# Fitting a helical minibinder to ribosomal protein uL4

This site on bacterial large ribosomal subunit protein uL4 poses a problem of mixed chemistry. Its helices expose methionine, valine, leucine and tyrosine, with charges of both signs close by. A binder has to cover the nonpolar surface while also accommodating its polar neighbors.

Target sequence: MTKIALYNMSGEQAGEIDLNDDVFNIEVNEHVMYEAVKTYMANQRQGNQSTKTRSEVRGGGRKPWRQKGTGRARAGTIRSPLWKGGGVVFAPKQRDYSKKLPKKIKRLAMKSAFSSKVINNEMVVLDELKLDEIKTKRITEVLSNLKVDKKALIVTDDKNVYFSARNIKGVKTASVNTLNVYDILNYDKFIITKDALKKVEEVYS

Starting binder, 73 residues: DIDALYEEARREAEAALRADNSEAVYQALQKVARKAEELASKSASKKERRRLLTRASRLRIIFLAHVEDRERQ

Modelled complex:
């Protein structure tokens, strides 16, 4: 039911496309998105160090944050008004977020993030984004044509686009298989090709 | 203008995070959240209320997760 404009690389509207409401128009679940972001960050720390470096256990104590996290969040007592804005979760959580989220919860977080981009008018669908050669200037031209002046996440499988865009500050590329909730929320624009959009809808419907 | 407030809050939260000042992060998030709730309560449009609240929530999700991640160091 939701319709969105379809653009070409010149920034001209080339038509319209229907979005699958089950993926792009769900009731956004903020709590699940927050859990997914925390899990993502925990996994990134693990991936950045081959073995947690638990040789010193980072300052001598193993998991001291478990009980004193509430004590350290004592500084958060002066932040109690911050937590009153609907859906606010009390004080920092003291869980180990290195565990995987259940697949159903992870999928709900992804769909919530997708729906959030549509709600905020941050999604741009391209009929095609292909380059004959690696040329960073072509990507900056496309972004300028689309009037994108903020951080942008580009969803594409085109390797020339990936290599052309990887050195552009504020631009990140991803494939449908590498998308995650953190990047979707952290970048201002969500730019996706028509073909990648169909794949997203197949994966998450 | 919630978009301008959103961008200001993002910049403030980023700077506070770099300075390891979680209190300043919380204050930046609270400022935009309060404004978003105020505007949403005055809006007759359910769609506009969703947009305002979802926009503020994104900042909260991102930056609270960053604060918690840093505190675990």
């Amino acid at each position: 039911m939701t319709k969105i404009a379809l653009y070409n690389m010149s920034g001209e509207q080339a038509g319209e496309i229907d979005l699958n409401d089950d993926v792009f128009n769900i009731e956004v679940n903020e709590h699940v998105m927050y859990e997914a972001v925390k899990t993502y960050m925990a996994n990134q720390r693990q991936g950045n160090q081959s073995t947690k470096t638990r040789s010193e256990v980072r300052g001598g104590g193993r998991k001291p944050w478990r009980q004193k996290g509430t004590g350290r969040a004592r500084a958060g007592t002066i932040r109690s008004p911050l937590w009153k804005g609907g859906g606010v979760v009390f004080a920092p959580k003291q869980r180990d977020y290195s565990k995987k989220l259940p697949k159903k919860i992870k999928r709900l977080a992804m769909k919530s993030a997708f729906s959030s981009k549509v709600i905020n008018n941050e999604m741009v669908v391209l009929d095609e984004l292909k380059l004959d050669e690696i040329k960073t200037k072509r990507i900056t031209e496309v972004l300028s044509n689309l009037k994108v002046d903020k951080k942008a996440l580009i969803v594409t499988d085109d390797k020339n686009v990936y290599f052309s865009a990887r050195n552009i500050k504020g631009v990140k590329t991803a494939s449908v298989n590498t998308l995650n909730v953190y990047d979707i929320l952290n970048y201002d624009k969500f730019i996706i090709t028509k073909d990648a959009l169909k794949k997203v809808e197949e994966v998450y419907s | 203008d919630i978009d301008a407030l959103y961008e200001e809050a993002r910049r403030e939260a980023e700077a506070a995070l770099r300075a390891d000042n979680s209190e300043a992060v919380y204050q930046a998030l609270q400022k935009v959240a309060r404004k978003a709730e105020e505007l949403a309560s005055k809006s007759a449009s359910k769609k506009e209320r969703r947009r305002l609240l979802t926009r503020a929530s994104r900042l909260r999700i991102i930056f609270l997760a960053h604060v918690e991640d840093r505190e675990r160091q």

All structures and outcomes here come from a structural model, so they are plausible but untested predictions.

The binder docks mainly through helix 3, where I61, I62, L64 and A65 meet a patch including target M33, Y34, V37, Y182 and L185. Each mutant is made from, and compared with, the best design so far, called the incumbent.

## R10→H

Binder R10, on helix 1, forms a salt bridge with target D188 and lies near the like charge of target K151. With histidine there, predicted affinity is about the same, and the starting design remains the incumbent. H10 keeps no steady contact, and the pose shifts. Losing an attraction and a repulsion together may roughly cancel.

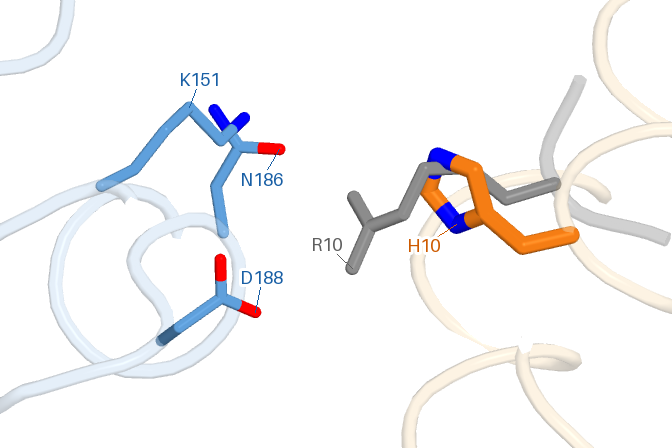
R10→H near target K151, N186 and D188, with the old side chain gray, the new one orange and target residues blue. Only one of the repeated predictions is pictured each time, with dashes for its possible hydrogen bonds; only those that persist from model to model count as bonds in the text.

## S22→A and L64→E

Binder S22, on helix 2, grazes target R79, while L64, on helix 3, rests against target Y34 and W83. The pair is predicted to be harmless, though no gain, and is dropped. In a shifted pose, A22 has no steady partner and E64 only brushes Y34. That a charge is tolerated suggests position 64 lies at the rim of the nonpolar patch.

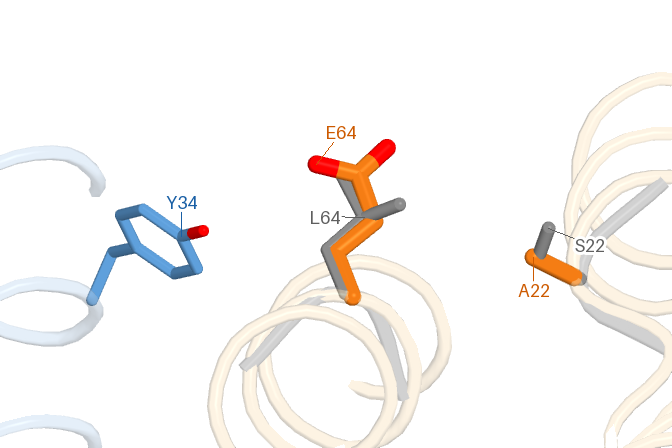
L64→E and S22→A, with target Y34 drawn and the old binder laid onto the new pose.

## R72→N

Near the end of helix 3, binder R72 donates a hydrogen bond to the backbone of target R95. Asparagine leaves predicted binding essentially unchanged, so the incumbent stands. The shorter side chain loses that bond and just reaches target K52. An exposed hydrogen bond competes with water, which may be why it is dispensable.

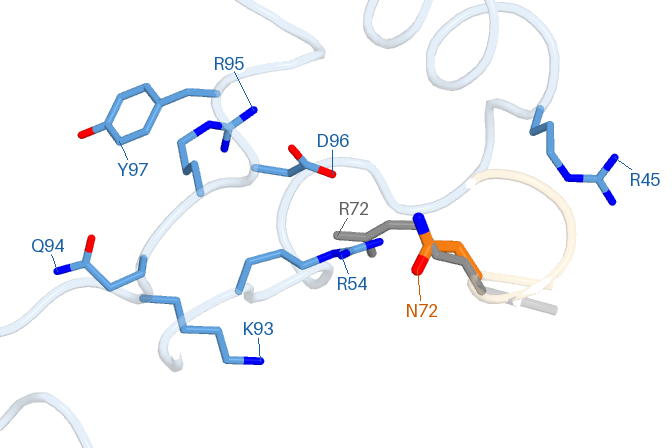
R72→N, with target R45, K93, R95 and Y97 among the residues drawn.

## E37→D and T54→V

Binder E37, on helix 2, skims target K84, G85 and G86; T54, on helix 3, lightly touches target S116, I119 and N120. These swaps are computed to be neutral and are not kept. The pose moves, D37 loses touch, and V54 settles against target V28 and S116. Valine is threonine's nonpolar look-alike, but its added packing brings no evident benefit in this pair.

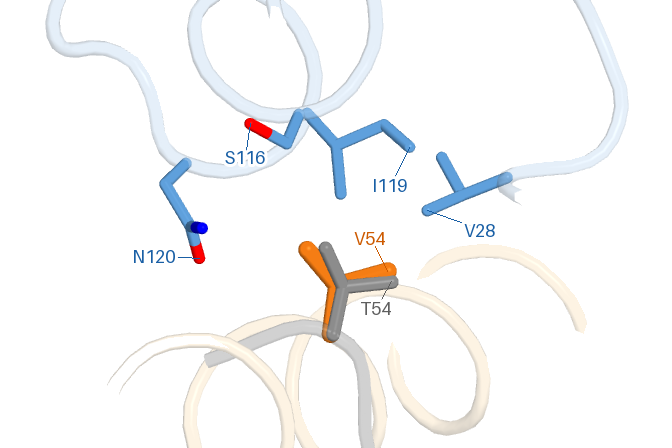
T54→V among target V28, S116, I119 and N120.

## R10→M and L53→M

Binder R10 bridges to target D188 beside K151, and L53, on helix 3, makes glancing contact with target E30. Predicted affinity is lower with the methionines, and both are discarded. Neither holds a steady contact, and the altered pose brings binder R72 near the like charge of target R45. Histidine lost the same salt bridge without cost, so that loss alone is a poor explanation, and neither swap can be singled out.

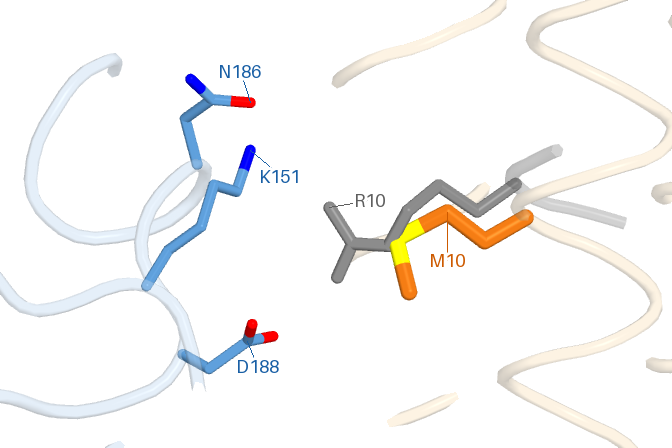
R10→M near target K151, N186 and D188.

## Y26→F and R72→Y

Binder Y26, on helix 2, leans on target R79 and L82, and R72 bonds to the target R95 backbone. By the model, this mutant is about as likely to bind as the incumbent, which stays. After a shift in pose, F26 has no steady contact, while Y72 lies against target R45, K93 and Y97. Packing gained in one place may offset contacts lost elsewhere.

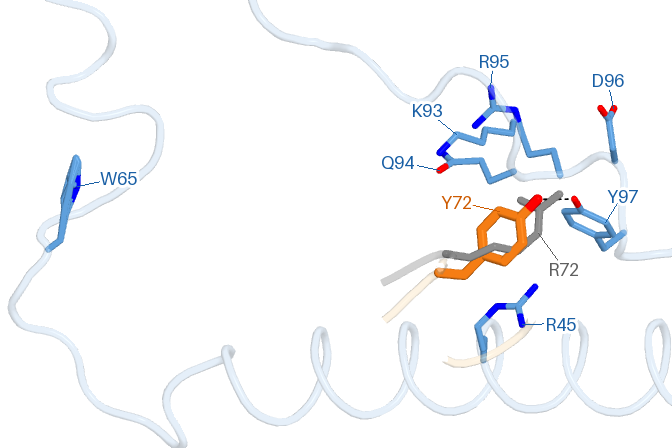
R72→Y beside target R45, K93, R95 and Y97.

## R51→Q

Early in helix 3, binder R51 lies against target I119 and N120. Glutamine is predicted to boost binding, and this mutant becomes the incumbent. Q51 keeps the I119 packing and adds a hydrogen bond to that residue's backbone. The pose adjusts, bringing binder R60 against target L82. A neutral amide probably suits this spot because it can satisfy the backbone without adding positive charge to a lysine-rich region.

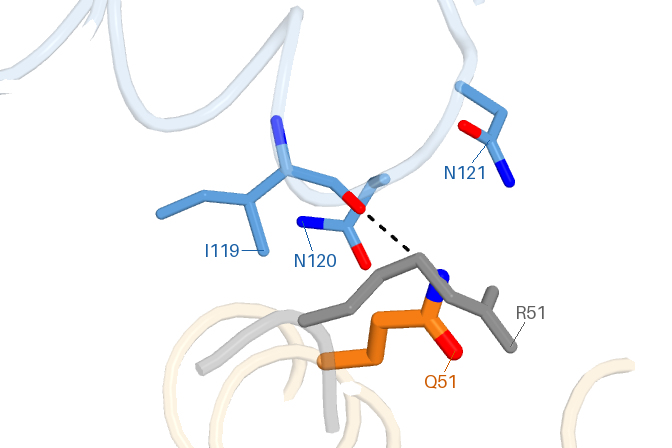
R51→Q beside target I119, N120 and N121.

## E23→P and L29→M

Both positions are on binder helix 2. E23 initially paired with target R79 but has no steady partner in the incumbent, and L29 grazes target L82. Predicted affinity hardly moves, and the swaps are left behind. The pose shifts, with neither new residue in steady contact. Proline may be tolerated because it falls near the start of the helix, where its missing backbone NH matters little.

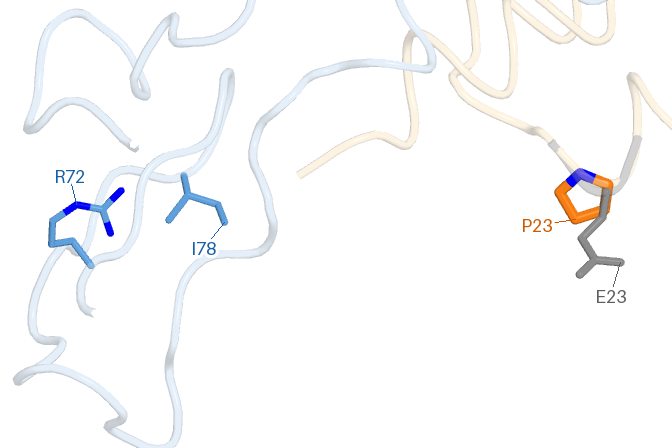
E23→P, with target R72 and I78 drawn.

## Y26→F and Q51→L

Binder Y26 now rests on target L82, while Q51 packs against target I119 and bonds to its backbone. Together the swaps are computed to be unfavorable, so the incumbent is retained. F26 still meets L82, but L51 trades I119 for packing on target N120. Leucine's side chain cannot hydrogen-bond, which makes it the likelier cause, although it is not tested alone.

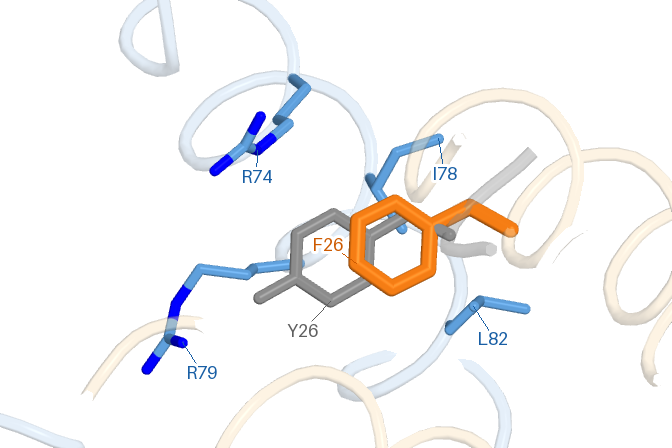
Y26→F near target R74, I78, R79 and L82.

## I61→V and R72→N

Binder I61 sits in the middle of the interface, against target E30, M33, Y34, V37 and L185; R72 bonds to the target R95 backbone. Predicted affinity is higher, and both swaps pass into a new incumbent.

V61 keeps the nonpolar partners but leaves E30, and N72 brushes target R45. As the pose shifts, binder R50 gains a hydrogen bond to target N25, and binder T54 and E68 pack against target S116 and K38, respectively. Binder T54 loses a bond to target N120, and binder L64 leaves target Y34. Since R72→N was neutral in the starting design, the smaller valine may be letting the helix seat better, but it is never tested alone.

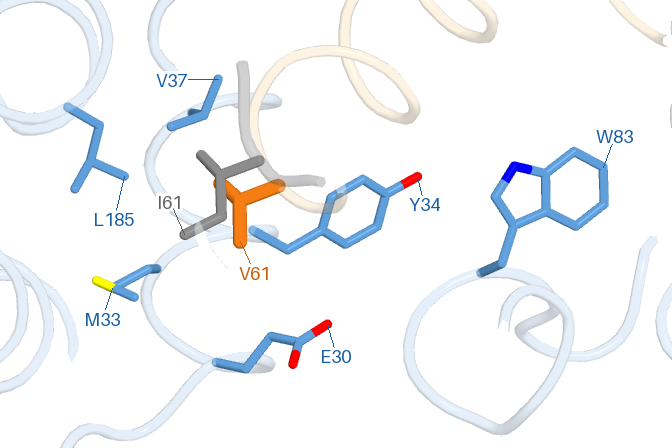
I61→V among target E30, M33, Y34, V37, W83 and L185.

## V61→W

Binder V61 nestles among target M33, Y34, V37 and L185. Tryptophan is predicted to be severely harmful, and valine stays. The model cannot place this mutant with confidence, so no new contacts can be described. Most likely the indole is too bulky for a space that accepts isoleucine or valine.

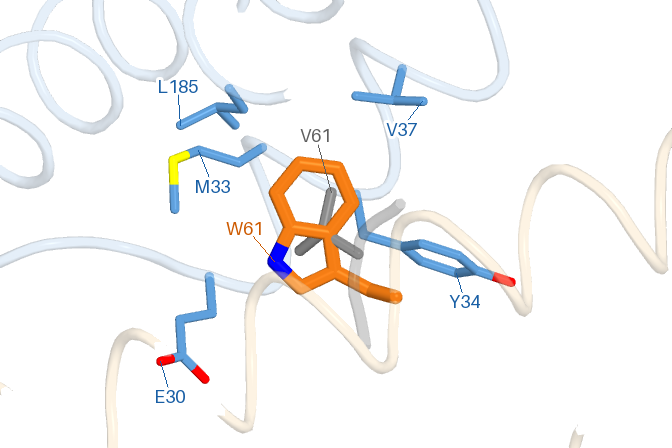
V61→W, with target E30, M33, Y34, V37 and L185 drawn.

## E71→L

Binder E71, near the end of helix 3, has no steady target contact. Leucine makes no real difference to predicted binding and is not adopted. It also finds no partner. In the shifted pose, binder L64 regains target Y34 while binder E68 loses its hydrogen bond to that tyrosine, perhaps an even trade.

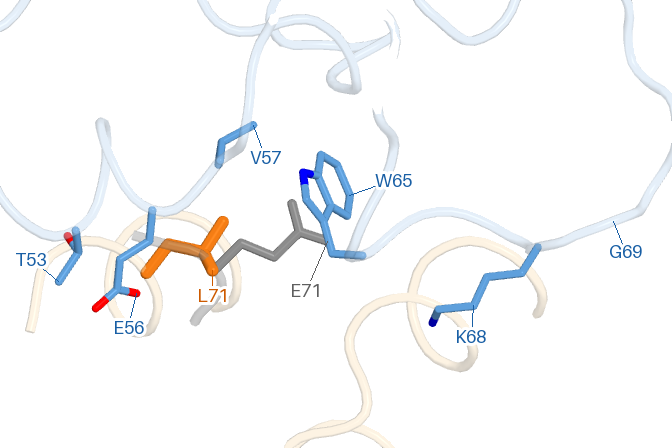
E71→L, with target W65, K68 and G69 among the residues drawn.

## T54→S and R70→K

On binder helix 3, T54 packs against target S116, and R70 has no steady partner. The pair is computed to be neither favorable nor unfavorable, leaving the incumbent in place. S54 hydrogen-bonds to target S116 and N120, K70 stays free, and binder I62 loses contact with target Y182. The new bonds may only compensate for lost packing.

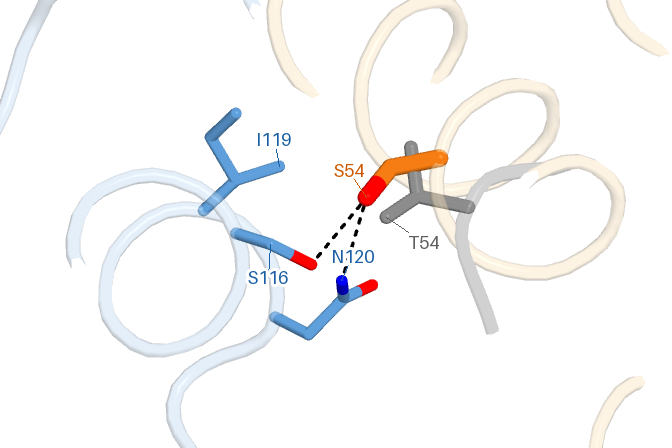
T54→S beside target S116, I119 and N120.

## R60→Y and N72→T

In the incumbent, binder R60 on helix 3 forms a salt bridge with target E30, and N72 brushes target R45. These swaps are predicted to diminish binding sharply and are rejected. Y60 lies against target I78 and W83, and T72 hydrogen-bonds to R45. The pose shifts, and E30 loses both the salt bridge and its hydrogen bond from binder S57. Position 72 has tolerated varied side chains, so suspicion falls on stripping E30 of its partners, though the swaps are not separated.

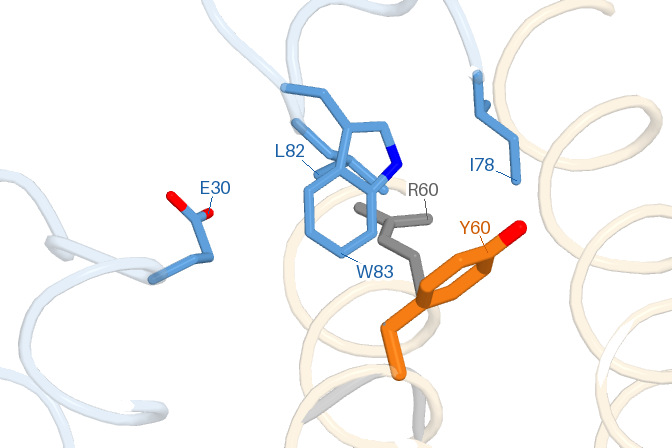
R60→Y among target E30, I78, L82 and W83.

## S22→W and T54→V

Binder S22 now has no steady contact, and T54 rests on target S116. Predicted affinity stays level, and neither swap is carried forward. The pose moves, W22 finds no steady partner, and V54 again packs against target V28 and S116. Position 54 appears to accept small side chains, polar or not.

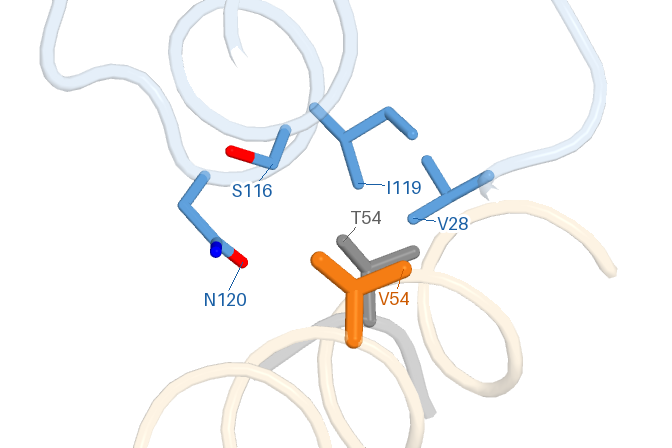
T54→V with target V28, S116, I119 and N120.

## E7→D and E71→Q

Binder E7, on helix 1, sits near the like charge of target D188, while E71 has no steady contact. The swaps are predicted to be harmless but no help, and the incumbent holds. D7 forms a salt bridge with target K150, and Q71 remains unengaged. The bridge is probably too exposed to add much.

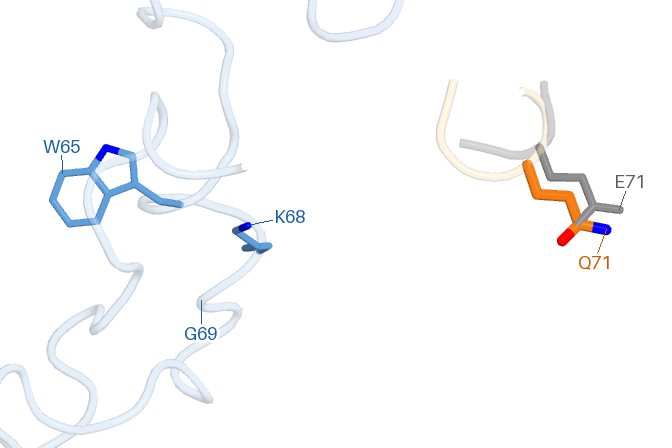
E71→Q, with target W65, K68 and G69 drawn.

## The resulting design

The best design carries R51→Q, I61→V and R72→N. Its modelled interface is confident, and its predicted affinity is higher than that of the start.

Final sequence: DIDALYEEARREAEAALRADNSEAVYQALQKVARKAEELASKSASKKERRQLLTRASRLRVIFLAHVEDRENQ

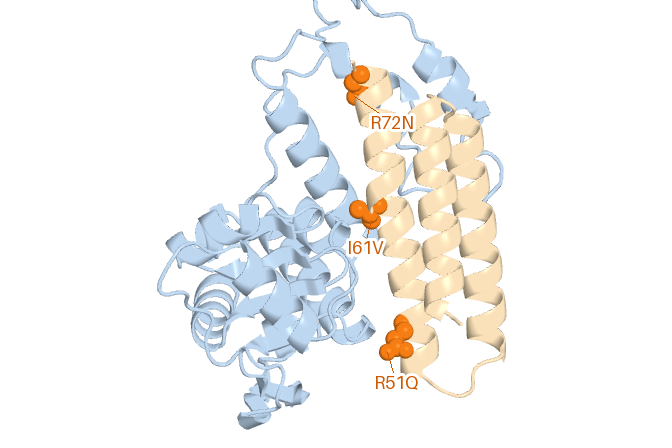
The whole final complex, with the target pale blue, the binder pale orange and side chains that differ from the start as orange spheres.

## What this target wants

The predictions favor a binder whose helix 3 carries the interface, with a compact, branched nonpolar residue at 61 facing target M33, Y34, V37 and L185. Binder I62, A65 and H66 extend the cover over target M41 and Y182, though they are never varied.

Around that core, the model favors matched polar partners: glutamine at binder 51 for the target I119 backbone, and binder R60 and S57 for target E30. Binder R58, E68 and D69, also unvaried, pair with target E122, K38 and R45, respectively. Small side chains suffice at binder 54, and changes at binder 22, 70 and 71 appear to offer little.

Above all, the predictions argue against bulk at 61. More tentatively, since these swaps come in pairs, they disfavor leucine at 51, tyrosine in place of R60, and methionines at 10 and 53 together.